Scientist: The target is thioredoxin from Verrucomicrobiota: MNESTASVKHIAQGEFPVEVTQAAGPSAVDFYATWCGPCRVLSPMLDKLAEPLAGKIKFFKVNVDESPALAQNFQIQAIPTVLLFKDGKLVDRITGLPAEADLKARLEALAAGK

The starting nanobody, numbered sequentially along its chain, is: QVQLQESGGGLVQAGGSLRLSCAASEHIFSNSALGWFRQAPGKEREFVAAISRSGGSTYYADSVKGRFTISRDNAKRTQYLQMSSLKPEDTAVYYCAARLSRGSDDYYYFIFYWGQGTQVTVSS

Backbone model:
Amino acid sequence: MNESTASVKHIAQGEFPVEVTQAAGPSAVDFYATWCGPCRVLSPMLDKLAEPLAGKIKFFKVNVDESPALAQNFQIQAIPTVLLFKDGKLVDRITGLPAEADLKARLEALAAGK
Amino acid sequence: QVQLQESGGGLVQAGGSLRLSCAASEHIFSNSALGWFRQAPGKEREFVAAISRSGGSTYYADSVKGRFTISRDNAKRTQYLQMSSLKPEDTAVYYCAARLSRGSDDYYYFIFYWGQGTQVTVSS
């Protein structure tokens, strides 16, 4: 499992405020662990969906073993979980492995400001 | 029933050392990532240290790196936080924590356990 890809940047506890909660615009954050089978299915799905949305949504991933305080602070009760932020505010939470079409629609809505 | 129990807190002079212990039930200990958090009066609870379920990886807050060491003893079902070069800023209630993971085909869910806390006071 790669920590970062061209479209999805790996971040940890110290980077999260500046990259996500203090940043303007939309962000999507994938909370995962390397041992999590369904997380390994979601990762390439996100990579694919992130490419056409580059420049419109910033994509990040957070390893919950590496950053347990982030997982606690956002009440991550299951993985994978994708949190969607707009202007630093949490606006959507996708728990578990979603259908690709559902994830695409929610990301497109985020990009459109909905 | 108490599932995590801290011990080893107390009063210590600046520059001193202290070892915190946290005993856990077998099920929690064997199946969890383990860690320590602390909370000073009037401040938010902050992460101190974590150790993976396997024991192969450890993580530390920047403020304690090089001074604190987390470890686990599988035979005693106990995790430890060895604190050295203590500063007055380390004064806080220290909480033992465990994150148990359970999985299905589509996700893994977490169960969080917290100890009652143990006071560490570092005098100048």

Colleague: All structures and binding outcomes here are computed, not measured.

Scientist: What comes of replacing the nanobody's tyrosine 109 to arginine and phenylalanine 110 to leucine, in CDR3?

Colleague: A predicted loss. In the parent sequence, Tyr109 rests on target Ala78, and Phe110 on target Val64, Ile76, Gln77 and Ile79. The candidate has no reliable pose, and either replacement could be responsible.

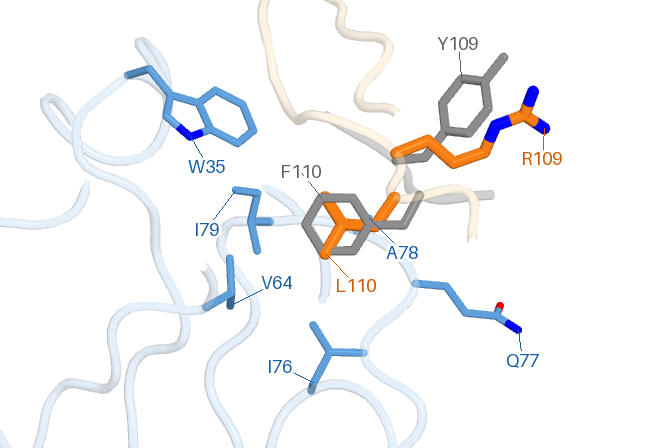
Tyrosine 109 to arginine and phenylalanine 110 to leucine near Ala78 and Ile79, with old side chains gray, new ones orange and target residues blue. Each close-up shows one of several predicted models, with close polar atoms joined by dashes; the description keeps to bonds found in a majority of the models.

Scientist: And phenylalanine 110 to leucine with serine 104 to asparagine?

Colleague: The predicted loss is large. CDR3's Ser104 only grazes target Pro38, and the new placement is uncertain. Both candidates share Leu110, but neither isolates it.

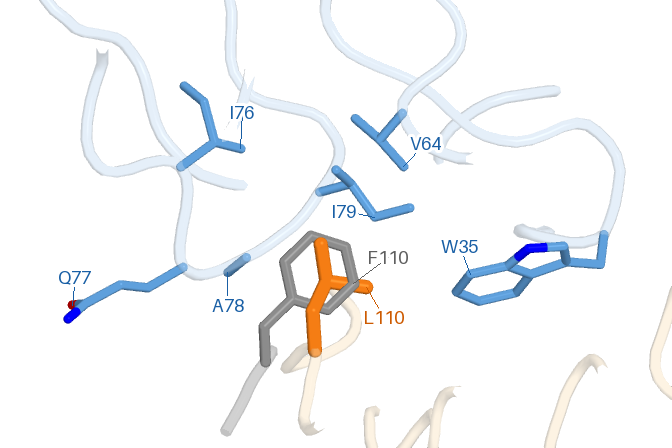
Phenylalanine 110 to leucine near target Val64, Ile76 and Ile79.

Scientist: What about tyrosine 107 to glycine and tyrosine 108 to valine?

Colleague: Another large predicted loss, with no dependable pose. Tyr108 covers the target's active-site Trp35, Cys36 and Pro38 and makes a backbone hydrogen bond with its Ile79. Tyr107 makes only glancing contacts, but glycine there may loosen the loop.

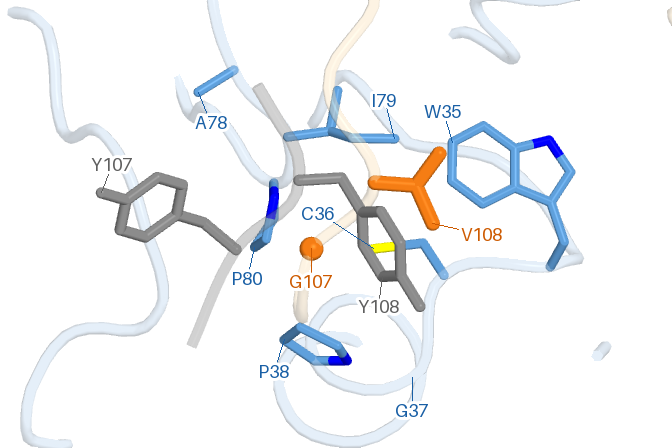
Tyrosine 107 to glycine and tyrosine 108 to valine, overlaid on the parent's pose near target Trp35 and Pro38.

Scientist: Tyrosine 108 to arginine, with phenylalanine 112 to tyrosine?

Colleague: That gives a large predicted loss and an unresolved complex. Phe112, also in CDR3, merely brushes target Ile76. Arginine at 108 brings charge to a largely nonpolar patch, which may suit it poorly.

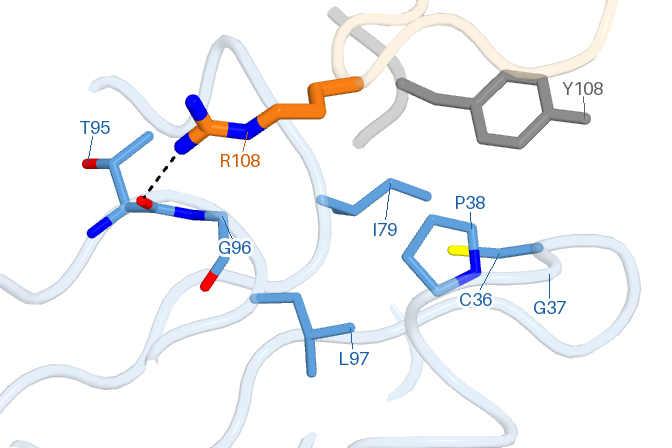
Tyrosine 108 to arginine near target Cys36, Pro38 and Ile79.

Scientist: How about tyrosine 59 to aspartate, in CDR2, and phenylalanine 112 to isoleucine?

Colleague: A predicted loss. Tyr59 lies against target Asp65 and Glu66, which could repel an aspartate, though no trustworthy pose confirms that.

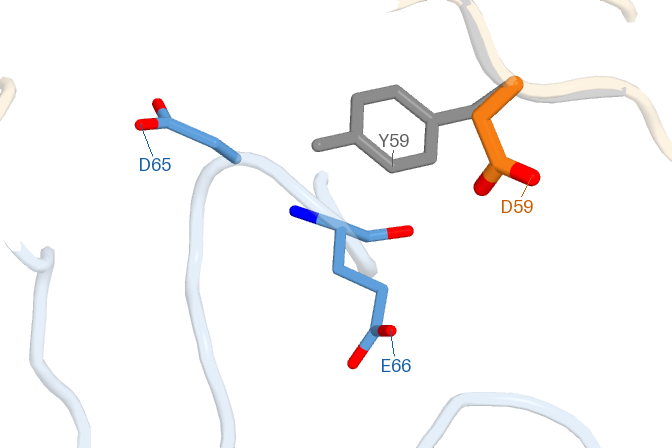
Tyrosine 59 to aspartate, overlaid on the parent's pose beside target Asp65 and Glu66.

Scientist: Suppose we combine alanine 50 to proline, aspartate 106 to glycine, tyrosine 108 to phenylalanine and phenylalanine 112 to tyrosine.

Colleague: This brings a predicted gain and becomes the parent sequence. Tyr112 hydrogen-bonds to the backbone of target Val64 and Asp65 and to Asp65's side chain, and meets target Pro68. Phe108 keeps the tyrosine's contacts, and Gly106 keeps a backbone bond with target Leu97. CDR2's Pro50 has no consistent contact, while framework Phe47 leaves target Pro68 and Ala69. The new hydroxyl plausibly helps, but the credit is shared.

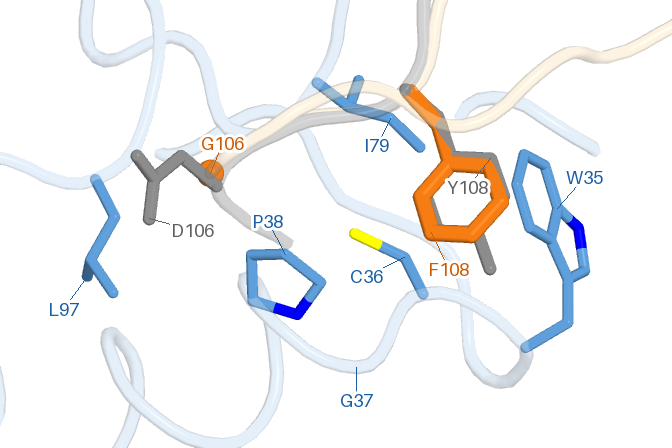
Tyrosine 108 to phenylalanine and aspartate 106 to glycine near target Trp35, Pro38 and Leu97.

Scientist: Then arginine 99 to glutamine and phenylalanine 108 to aspartate?

Colleague: The prediction is a large loss, without a settled pose. CDR3's Arg99 forms a salt bridge with target Asp65, which neutral glutamine cannot, and aspartate puts charge where Phe108 meets target Trp35.

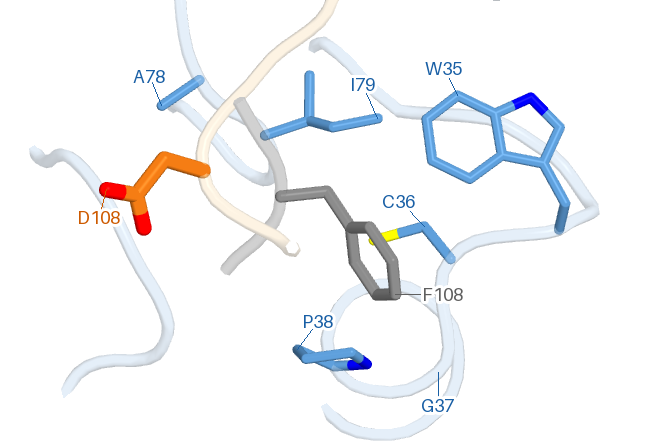
Phenylalanine 108 to aspartate, overlaid on the parent's pose near target Trp35 and Pro38.

Scientist: Take arginine 99 to leucine, tyrosine 107 to threonine, phenylalanine 110 to tyrosine and tyrosine 112 to serine.

Colleague: Together they give a large predicted loss. Leucine cannot form the salt bridge, and serine is probably too short for Tyr112's bonds. With placement unclear, the causes stay entangled.

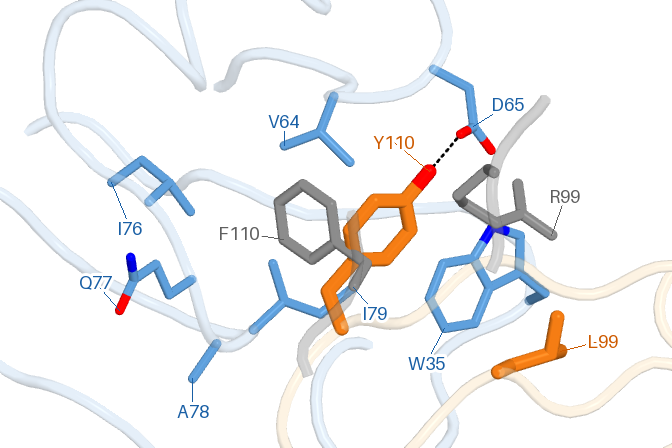
Arginine 99 to leucine and phenylalanine 110 to tyrosine near target Asp65 and Ile76.

Scientist: Tyrosine 59 to isoleucine and tyrosine 107 to serine?

Colleague: Again a large predicted loss, and no firm pose. Tyr59 now hydrogen-bonds to target Asn2 and Glu66, which isoleucine's side chain cannot do, and serine offers less surface than Tyr107 presents to target Gly96.

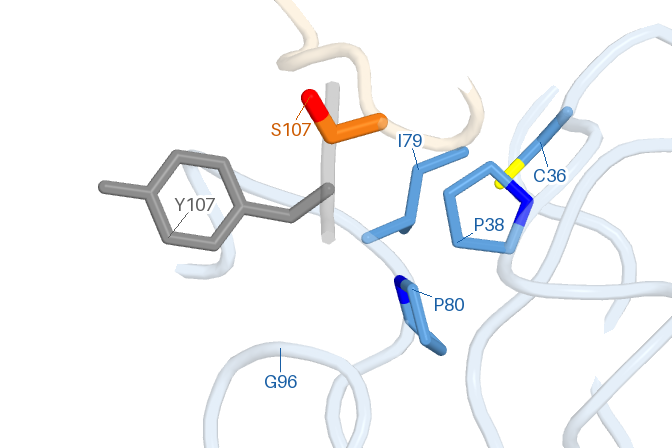
Tyrosine 107 to serine, overlaid on the parent's pose near target Pro80 and Gly96.

Scientist: What do serine 101 to proline and glycine 106 to arginine do?

Colleague: They produce a predicted loss. CDR3's Pro101 still touches target Trp35, and Arg106 adds packing and a hydrogen bond at target Leu97. But the nanobody shifts, parting its Ile51 from target Asp65 and its Arg99 from Trp35, which may outweigh those additions.

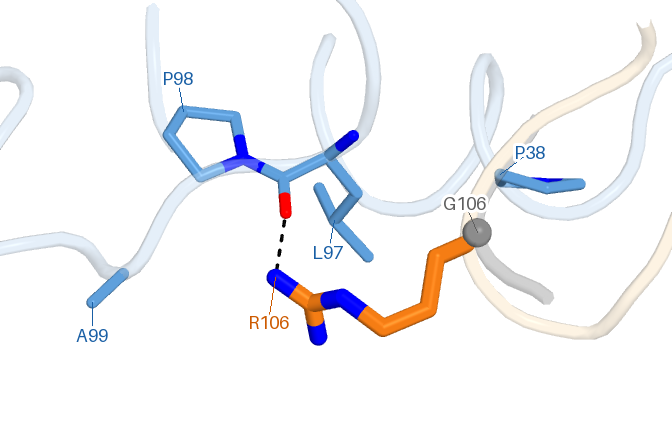
Glycine 106 to arginine near target Pro38 and Leu97.

Scientist: And phenylalanine 108 to arginine with phenylalanine 110 to arginine?

Colleague: A large loss is predicted, with no credible pose. Both rings sit on mostly nonpolar target surface, around Trp35 and Ile79, where burying two charges is probably costly.

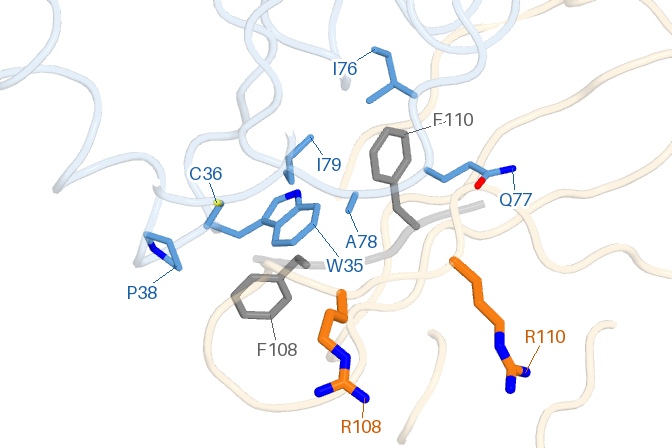
Phenylalanine 108 to arginine and phenylalanine 110 to arginine near target Trp35 and Ile79.

Scientist: What about phenylalanine 108 to valine and phenylalanine 110 to leucine?

Colleague: A large predicted gain, making this the parent sequence. Val108 keeps target Trp35 but gives up Cys36 and Pro38. Leu110 touches fewer target residues, keeping Ile79 and adding Trp35. Their backbone bonds to target Ile79 and Gln77 persist. The nanobody's Ile51 gains a backbone bond with target Asp65 as Tyr112 loses its side-chain bond there, and Pro50 reaches target Glu66.

Smaller nonpolar side chains may let the nanobody settle better. Each appears in earlier losses, so context seems to matter.

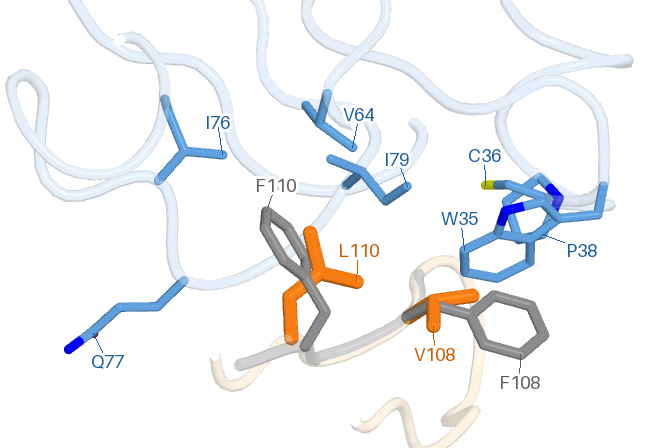
Phenylalanine 108 to valine and phenylalanine 110 to leucine near target Trp35 and Ile79.

Scientist: Glycine 106 to alanine, with tyrosine 112 to isoleucine?

Colleague: That is a large predicted loss. Ala106 retains the bond with target Leu97, but residue 112 trades target Pro68 and Gln72 for Trp35. The pose moves, and framework Glu44 loses its hydrogen bond to target Gln13. Tyr112 may help hold the orientation.

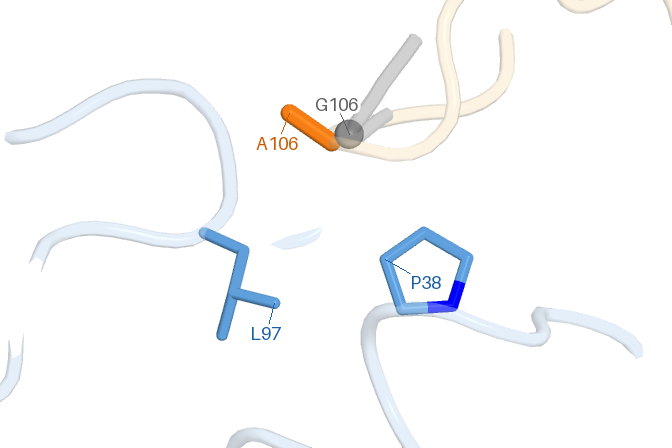
Glycine 106 to alanine near target Pro38 and Leu97.

Scientist: How do arginine 99 to valine and tyrosine 112 to phenylalanine fare?

Colleague: They bring a large predicted loss and no clear placement. Valine cannot pair with target Asp65, while phenylalanine keeps the ring and drops only the hydroxyl. I suspect the salt bridge, though it is not isolated.

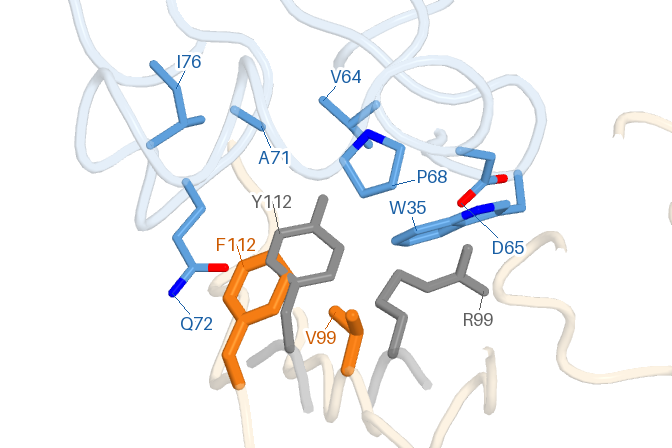
Arginine 99 to valine and tyrosine 112 to phenylalanine near target Asp65 and Pro68.

Scientist: Glycine 106 to tryptophan and tyrosine 112 to serine?

Colleague: The predicted loss is again large, and the pose doubtful. Tryptophan might crowd the loop beside target Leu97, while serine removes the ring lying against target Pro68 and Gln72.

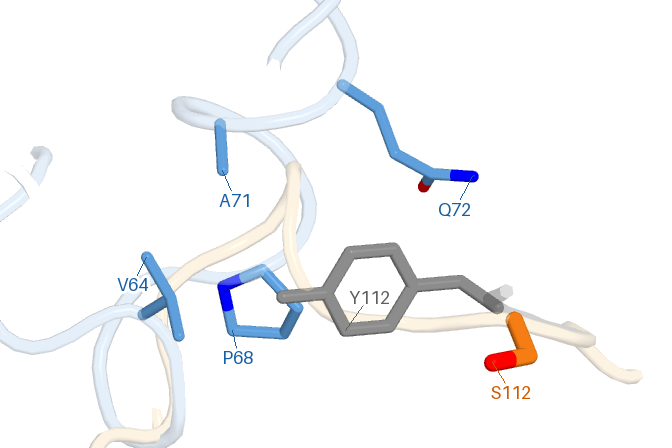
Tyrosine 112 to serine, overlaid on the parent's pose near target Pro68 and Gln72.

Scientist: And leucine 100 to arginine with valine 108 to tyrosine?

Colleague: A predicted gain, and this becomes the parent sequence. Tyr108 recovers target Cys36 and Pro38 while keeping Trp35 and the Ile79 backbone bond. CDR3 position 100 has no lasting contact before or after, so wider coverage at 108 is the likelier reason, though arginine could act indirectly.

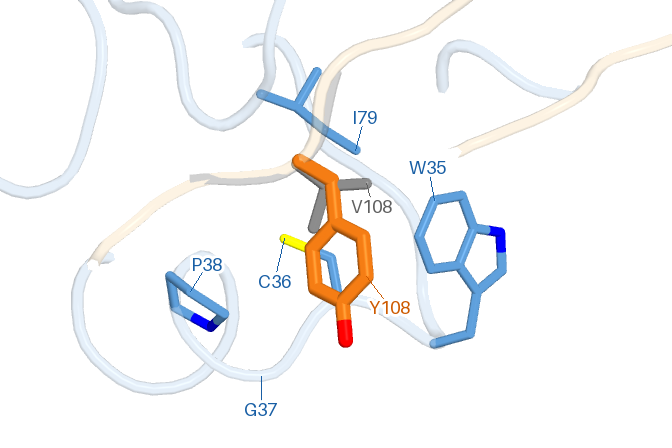
Valine 108 to tyrosine near target Trp35, Cys36 and Pro38.

Scientist: What about tyrosine 108 to arginine and leucine 110 to phenylalanine?

Colleague: A large predicted loss, with the complex unresolved. Tyr108 and Leu110 both lie against target Trp35. Phenylalanine at 110 is tolerated in earlier parents, whereas every candidate with charge at 108 loses, so arginine is the stronger suspect.

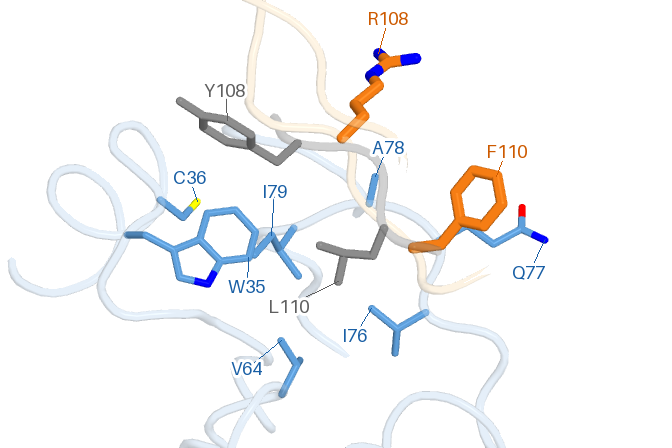
Tyrosine 108 to arginine and leucine 110 to phenylalanine near target Trp35 and Ile79.

Scientist: Which design comes out best overall?

Colleague: The parent sequence carrying Pro50, Arg100, Gly106, Leu110 and Tyr112, with Tyr108 restored. It shows a large predicted gain over the start and a confidently modelled interface: QVQLQESGGGLVQAGGSLRLSCAASEHIFSNSALGWFRQAPGKEREFVAPISRSGGSTYYADSVKGRFTISRDNAKRTQYLQMSSLKPEDTAVYYCAARRSRGSDGYYYLIYYWGQGTQVTVSS

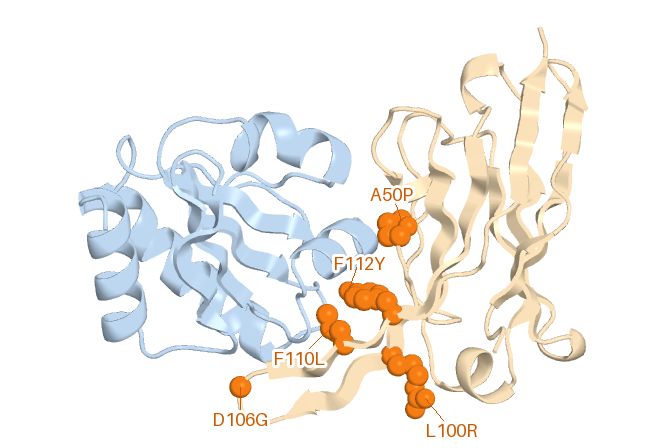
The final complex, target pale blue and nanobody pale orange, with side chains differing from the start as orange spheres.

Scientist: So what does this target want from a binder?

Colleague: The predictions favor a CDR3 whose backbone pairs with target Gln77, Ile79 and Leu97 through positions 110, 108 and 106. They favor tyrosine at 108 over target Trp35, Cys36 and Pro38, though phenylalanine and valine also serve, nonpolar leucine at 110, and glycine at 106.

On the target's acidic patch, they favor Arg99 paired with Asp65 and Tyr59 bonded to Glu66. Tyr112 and framework Phe37 and Trp114 cover target Pro68, and framework Glu44 bonds to target Gln13.

They disfavor charge at 108 or 110, losing Arg99 or Tyr59, and trimming the rings at 107 or 112. Every candidate combines replacements, so each preference remains an inference.